# Design review: a nanobody against an addiction module antidote protein

The surface covered by the nanobody in this review belongs to an addiction module antidote protein from Gammaproteobacteria, possibly a single domain of it. It spans a stretch near the N-terminus, the helices that follow and a loop farther along the chain, mixing nonpolar and charged side chains.

Target sequence: MGKTAEFKTSDYLQSEQDRAEYLKVALESNDDKLILLAMREIIDSMGGMSQLSQDTGLARESLYRTLSKKGNPRFDTLIKLLDYIGLEIDFIPKHKKAV

Starting nanobody sequence: QVQLVESGGGLVQAGGSLRLSCAASGFTLSDASTWWYRQAPGKEREWVAAIGLISGETWYADSVKGRFTISRDNAKNTVYLQMNSLKPEDTAVYYCNVILPRRGGGVQNYWGQGTQVTVSA

This is the structural model for those sequences.
């Protein structure tokens, strides 16, 4: 019995605020793969790929490929996934550069 | 108290190997993703590798793929980074990082102190 049903995972990524902050940390990596990993872990905390497929109508095999190490999601897929986890894209200007 | 302690750094010749450790206390490592970063002098910190919290799936930056292996020993509450075929450009301070839930909402970032890796030509 490796991982138990103690639900440390359920405490970890259950609120939309926690998910947003988790993705913010992933974005600081400047690596697209880390964002995919972070999204994969949020999905896993919510019932996994099977539940995601059922709720979104996206094919399960496509979702595994999209959120894999080799994934490169289409923008519309990314938007659907963000919506599913309770998030939306907001654009925040970078700091004004001193010149 | 949450604490991360990196160890295993040192000086090694190009082509050599090192194994870094990130020992955790105050929480169970299998309840969080562990991420390895590195920072060379004068450069921005860059992500190197990660091990996922639920699946234990491992992920790598392209610059280290095939040479580095991340693993977790839950009995020792420790994550390892096995670094093989080291190159001078791998020279950096290596940090482990976790993100944990905070009481009252949100998340908290925790970093170790870092361990120096120096790869000589």
């Amino acid at each position: 019995m490796g991982k138990t049903a103690e639900f440390k995972t359920s405490d970890y990524l259950q609120s939309e605020q926690d998910r947003a902050e988790y993705l913010k940390v992933a974005l600081e990596s400047n690596d697209d793969k880390l964002i995919l990993l972070a999204m994969r872990e949020i999905i896993d905390s919510m019932g996994g790929m099977s539940q995601l497929s059922q709720d979104t109508g996206l094919a399960r095999e496509s979702l595994y490929r999209t959120l894999s190490k080799k994934g490169n999601p289409r923008f519309d897929t990314l938007i659907k996934l963000l919506d599913y986890i309770g998030l939306e894209i907001d654009f925040i200007p970078k700091h004004k550069k001193a010149v | 108290q949450v604490q991360l302690v990196e160890s295993g750094g040192g000086l090694v010749q190009a082509g050599g190997s090192l194994r870094l450790s990130c020992a955790a206390s105050g929480f169970t490592l299998s309840d969080a993703s562990t991420w390895w970063y590195r920072q060379a002098p004068g450069k921005e910190r860059e992500w190197v590798a990660a091990i996922g919290l639920i699946s234990g799936e491992t992920w790598y930056a392209d610059s280290v793929k095939g040479r580095f292996t991340i693993s977790r020993d839950n009995a020792k509450n420790t994550v390892y980074l096995q670094m093989n075929s080291l190159k001078p450009e791998d020279t950096a301070v290596y940090y482990c990082n976790v993100i944990l839930p905070r009481r009252g909402g949100g998340v908290q970032n925790y970093w170790g102190q870092g361990t120096q890796v120096t790869v000589s030509a």

Nothing was measured at the bench: the structures were computed, and changes in binding were judged by how a structure prediction model scored the interface. Residues are numbered sequentially along each chain, not by an antibody scheme. Every substitution was made in the nanobody, on the running best, which at first was the starting sequence. That sequence could not be placed on the target with confidence.

## CDR2 and its CDR1 neighbours

The first design, Glu57→Gln in CDR2, underperformed the starting sequence in silico and was dropped. The substitution removed a negative charge while keeping the side chain's length. Neither version had a reliable position on the target, so no contact could account for the difference.

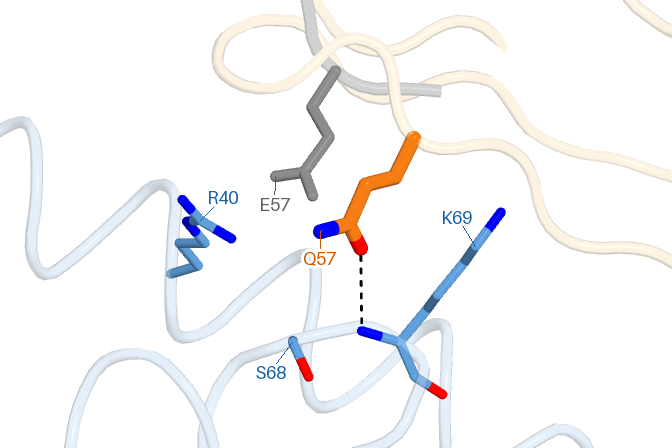
Glu57→Gln near target Arg40, Ser68 and Lys69, with the old side chain in gray, the new one in orange and target residues in blue. Dashes in these pictures mark polar contacts in a single prediction; some don't hold up in repeat predictions, and the text doesn't count them.

Glu57→Asn was inferior by the score, and the starting sequence stayed. This shorter amide also left the binding mode unresolved. Both replacements were neutral, suggesting that the charge at position 57 mattered.

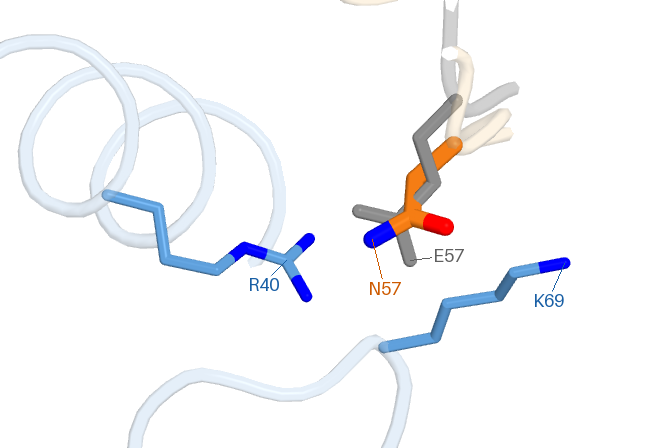
Glu57→Asn near target Arg40 and Lys69.

Combining Ala32→Ile in CDR1 with Gly52→Lys in CDR2 gave a predicted loss, and neither was kept. Both put larger side chains at small positions. With no dependable complex before or after, their effects could not be separated.

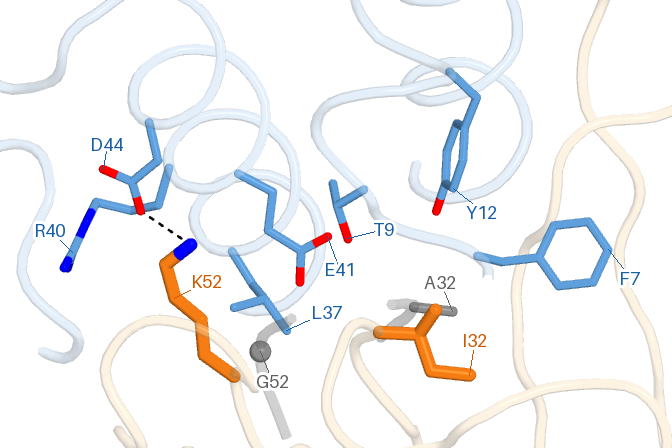
Ala32→Ile and Gly52→Lys with target Phe7, Thr9, Tyr12, Leu37, Arg40, Glu41 and Asp44.

## The loops across the helical face

Ile54→Pro in CDR2, together with Asn109→Arg in CDR3, was predicted to improve binding, and this design became the running best. The nanobody now had a credible placement. Its Pro54 grazed target Asp44, while its Arg109 hydrogen-bonded to the backbone of target Val25 and Ala26. Proline could have stiffened CDR2, and arginine had the reach to find backbone carbonyls, but this comparison could not credit either alone.

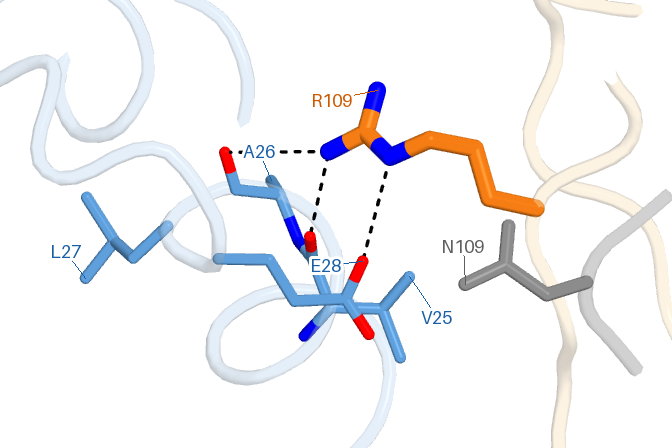
Asn109→Arg beside target Val25, Ala26, Leu27 and Glu28.

The pair Ala50→Ser in CDR2 and Gly106→Ala in CDR3 underperformed in silico and was set aside. Nanobody Ala50 had lightly touched target Leu37, and Gly106 had brushed target Tyr12 and Glu21. Afterwards the placement was uncertain again. A hydroxyl beside a leucine or a less flexible CDR3 could have been responsible.

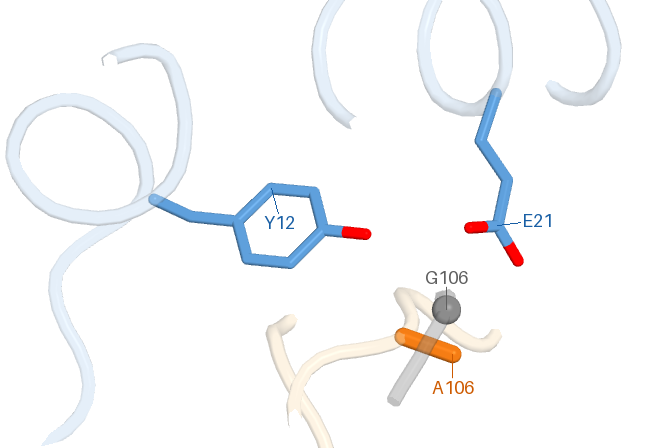
Gly106→Ala beside target Tyr12 and Glu21.

Ser33→Asp in CDR1 was predicted to be deleterious and was not retained. The serine had hydrogen-bonded to target Glu41, whereas the aspartate design had no trustworthy placement. Replacing a hydrogen-bond donor with a carboxylate probably set like charges against each other.

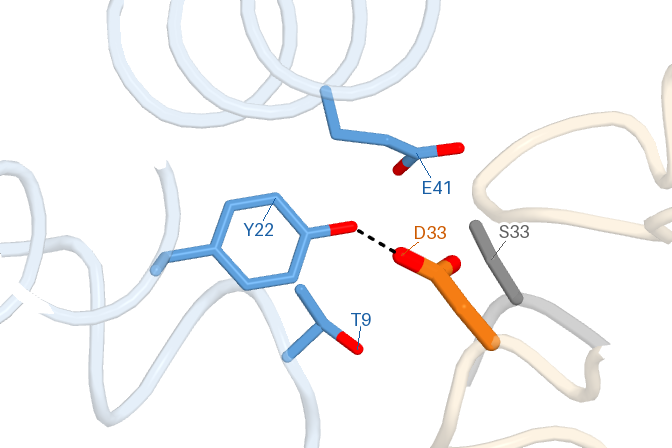
Ser33→Asp with target Thr9, Tyr22 and Glu41.

## CDR3, the N-terminal stretch and the Tyr22 helix

With Pro101→Thr in CDR3 came a predicted gain, and the running best took on the threonine. The proline had rested against target Phe7 and Tyr12. The threonine lay against target Tyr12 and Leu13 and formed a main-chain hydrogen bond with the backbone of target Lys8. Nanobody Val2 and Phe27 picked up target Phe7, and nanobody Trp35 reached target Ala26, although nanobody Val107 left target Val25. Removing proline frees a backbone NH and relaxes the loop, which may have let it settle along the target's N-terminal stretch.

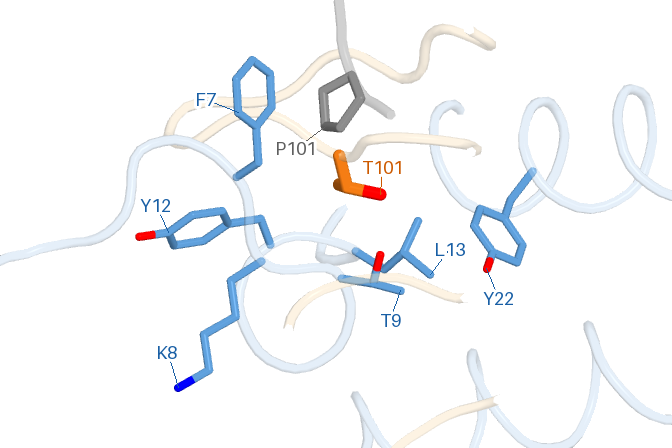
Pro101→Thr among target Phe7, Lys8, Thr9, Tyr12, Leu13 and Tyr22.

Ile99→Asn, also in CDR3, outperformed the running best in silico and was carried forward. Both side chains sat against target Tyr22 and Val25, so their own contacts did not explain the result. Nanobody Trp35 gained contact with target Val25, while nanobody Arg102, Arg103 and Val107 lost theirs with target Glu6, Ala5 and Tyr22, respectively. The unbranched β-carbon of asparagine may have allowed the loop to sit differently.

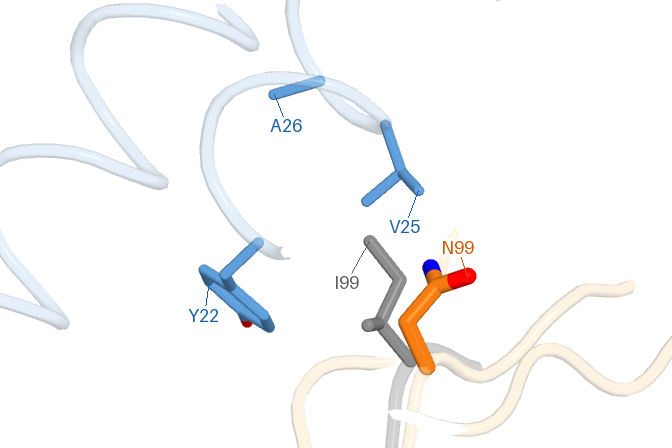
Ile99→Asn with target Tyr22, Val25 and Ala26.

## The patch around target Leu37

Trp59→Tyr in CDR2 produced a large predicted loss, so the tryptophan stayed. Its indole had spread over target Lys33, Leu36, Leu37, Arg40, Ser68 and Lys69. Tyrosine kept Lys33, Leu37 and Lys69, added Leu34 and hydrogen-bonded to Arg40, but lost Leu36 and Ser68. Elsewhere, nanobody Trp47 gained target Ser29 and nanobody Trp35 lost target Val25. The patch, built largely from leucines and the aliphatic stems of basic residues, appeared to need the broader ring more than a new polar bond.

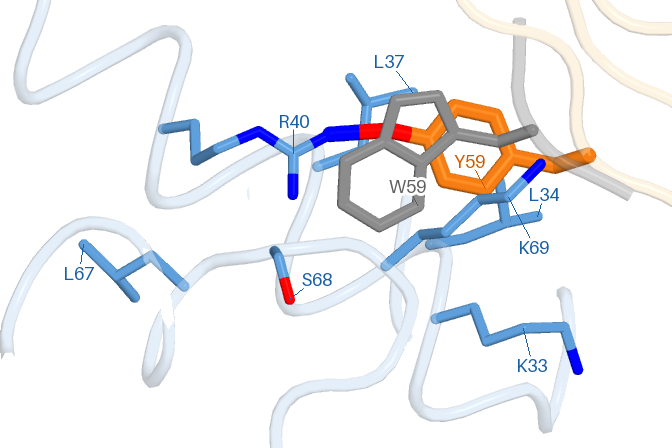
Trp59→Tyr with target Lys33, Leu34, Leu37, Arg40, Leu67, Ser68 and Lys69.

## CDR3 along target Glu21 and Val25

A design carrying Val107→His and Arg109→Trp was far inferior by the score and was discarded. In the running best, the valine had nestled against target Asp18 and Glu21, while the arginine lay on target Val25 and formed a salt bridge with target Glu28. With both replaced, the model could no longer place the nanobody confidently. The rings may have been too bulky here, though neither was tested alone.

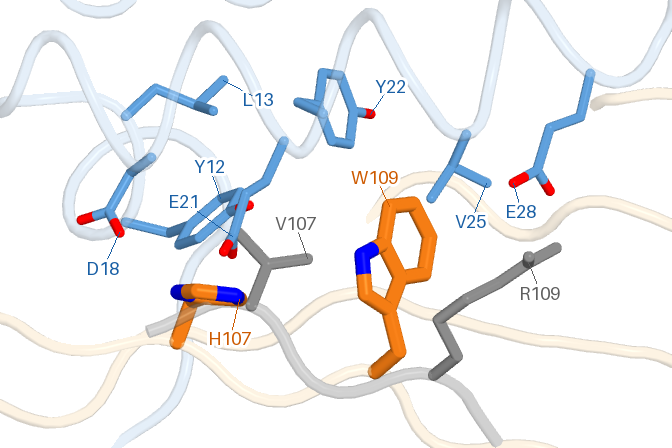
Val107→His and Arg109→Trp with target Tyr12, Leu13, Asp18, Glu21, Tyr22, Val25 and Glu28.

Arg109→Gln was predicted to be beneficial and entered the running best. Glutamine kept the contact with target Val25 and gave up the salt bridge to target Glu28, which therefore seemed dispensable. Nanobody Trp35 gained target Tyr22, and nanobody Val2 lost target Phe7. Nanobody Asp31 exchanged its contact with target Lys8 and its backbone bond to target Thr9 for packing and a different hydrogen bond with Thr9. A shorter, neutral side chain may have permitted this reseating.

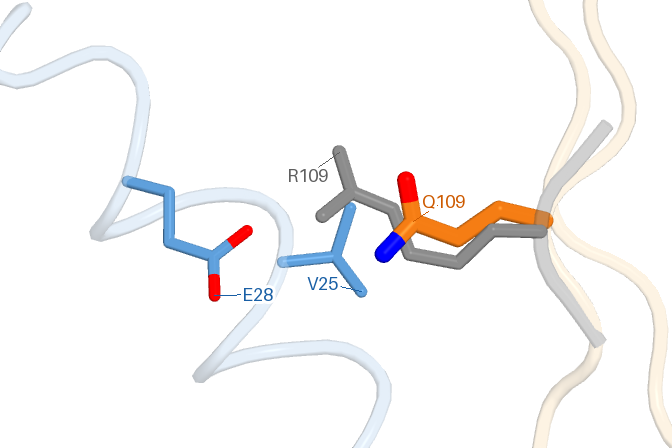
Arg109→Gln beside target Val25 and Glu28.

## Loop residues facing target Asp44, Asp18 and Tyr22

Pro54→Ile, restoring the starting residue, was predicted to impair binding, and proline was kept. Either side chain touched target Asp44, but with isoleucine, nanobody Leu53 lost its packing against target Glu41, as did nanobody Asp31 against target Thr9. This comparison isolated a benefit of proline, plausibly from holding CDR2 in shape.

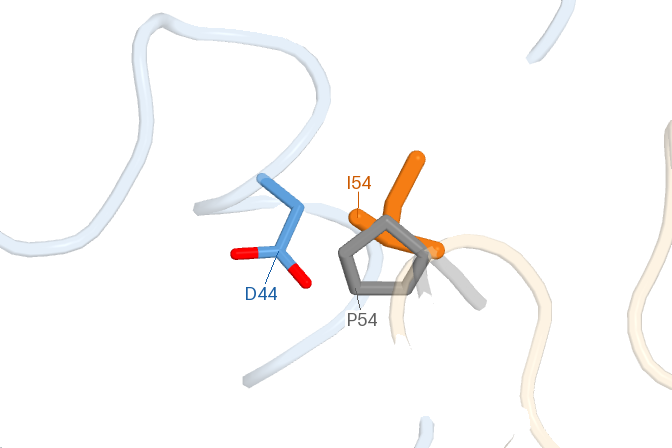
Pro54→Ile beside target Asp44.

Gly106→Ala, now on its own, was inferior to the running best by the score and was dropped. The glycine backbone had hydrogen-bonded to target Asp18, which alanine only skimmed. Nanobody Tyr37 gained target Ser29, but nanobody Asp31 stopped packing against target Thr9. Even a methyl group may have hindered the loop's close approach, consistent with the earlier paired design.

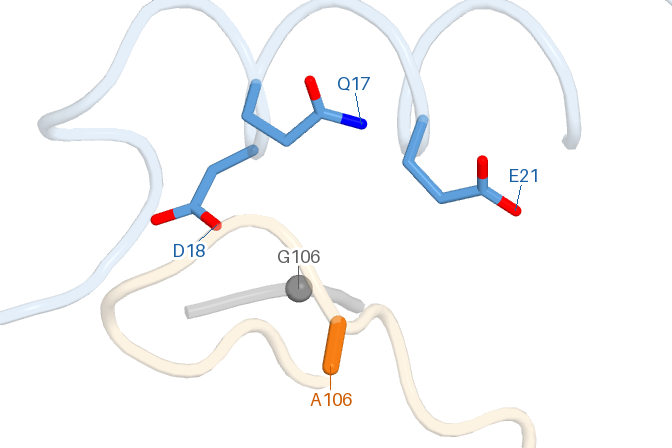
Gly106→Ala with target Gln17, Asp18 and Glu21.

The reversion Asn99→Ile underperformed by a wide margin in silico, leaving asparagine in place. Isoleucine touched target Val25 as well as Tyr22, whereas asparagine by then touched only Tyr22. However, nanobody Trp35 lost target Tyr22. Nanobody Asp31 returned to its earlier arrangement with target Lys8 and Thr9, and nanobody Val2 regained target Phe7. In both comparisons at position 99, asparagine went with an added Trp35 contact on this helix, so it may have helped by accommodating that neighbour.

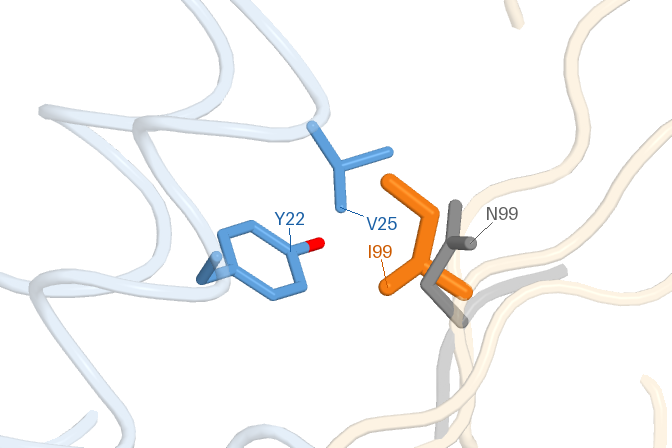
Asn99→Ile with target Tyr22 and Val25.

## Around target Glu41 and Tyr12

Ser33→Asp, tried on this later background, was predicted to be strongly deleterious and was rejected. Once more, the serine's hydrogen bond to target Glu41 gave way to an unresolved complex. The repeat strengthened the inference that an acid was unsuitable opposite that glutamate.

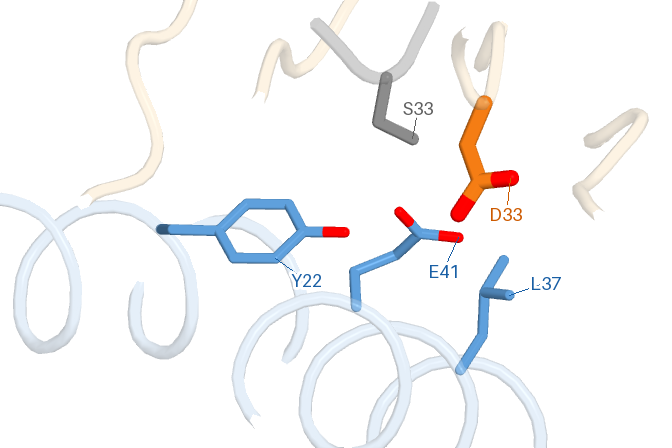
Ser33→Asp with target Tyr22, Leu37 and Glu41.

Thr101→Phe was predicted to be neutral, and the running best kept threonine. The threonine had by then shifted to lie against target Asp18. Phenylalanine covered target Lys8, Tyr12, Leu13, Asp18 and Tyr22, and made a backbone hydrogen bond with Lys8. Nanobody Tyr37, Arg102 and Arg103 gained contacts with target Ser29, Phe7 and Ala5, respectively. Against that, nanobody Asp31 lost its hydrogen bond to target Thr9, and nanobody Val107 left target Tyr22. Since such different side chains fared alike, the earlier gain here probably came from removing proline.

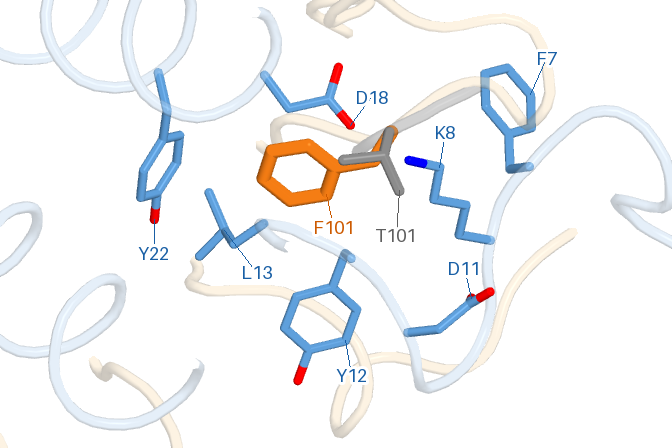
Thr101→Phe among target Phe7, Lys8, Asp11, Tyr12, Leu13, Asp18 and Tyr22.

Gly52→Tyr in CDR2 was predicted to impair binding severely and was not adopted. The glycine had been just within reach of target Leu37 and Glu41, and with tyrosine no reliable placement remained. There was probably too little room against this helix, which would also fit the loss in the design containing Gly52→Lys.

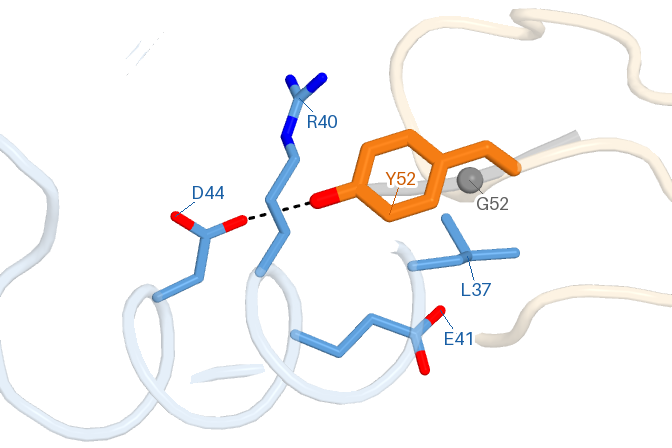
Gly52→Tyr with target Leu37, Arg40, Glu41 and Asp44.

## The resulting complex

The best design overall carried Ile54→Pro, Ile99→Asn, Pro101→Thr and Arg109's replacement, amounting to Asn109→Gln from the start. It was far superior to the starting sequence by the score, although its predicted interface was only moderately confident.

Final nanobody sequence: QVQLVESGGGLVQAGGSLRLSCAASGFTLSDASTWWYRQAPGKEREWVAAIGLPSGETWYADSVKGRFTISRDNAKNTVYLQMNSLKPEDTAVYYCNVNLTRRGGGVQQYWGQGTQVTVSA

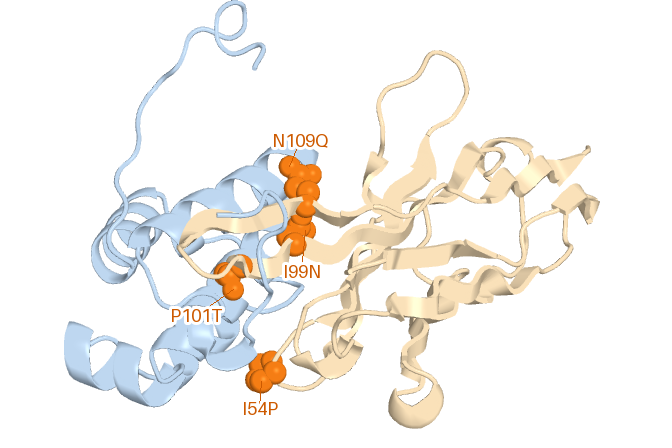
The whole final complex, with the target in pale blue, the nanobody in pale orange and side chains that differ from the start as orange spheres.

## What the target wants from a binder

The predictions favored broad aromatic cover on the target's helices. Nanobody Trp59 spanned target Lys33, Leu36, Leu37, Ser68 and Lys69, and tyrosine was a poor substitute. Nanobody Trp35 covered target Tyr22, Val25, Ala26 and Leu34, with Trp47 nearby on target Asp31, Lys33 and Leu34. Nanobody Phe27 and Leu100 met target Phe7. Of these positions, only 59 was varied, so the others rest on modelled contacts alone.

Polar partners completed the interface. The predictions favored a small hydrogen-bond donor at nanobody position 33, facing target Glu41, and an acid at 57, where glutamate formed salt bridges with target Arg40 and Lys69 in the final model. Nanobody Asp62 paired with target Lys33, and nanobody Asp31 hydrogen-bonded to target Thr9.

In the nanobody's loops, the predictions favored glycine at 52 and 106, proline at 54, neutral amides at 99 and 109, and either threonine or phenylalanine over proline at 101. They argued against an acid opposite target Glu41, added bulk at the glycines, isoleucine at 99, and rings at 107 and 109 together. Extra contacts at a substituted residue did not reliably bring a predicted gain, so each substitution is best judged along with its neighbours.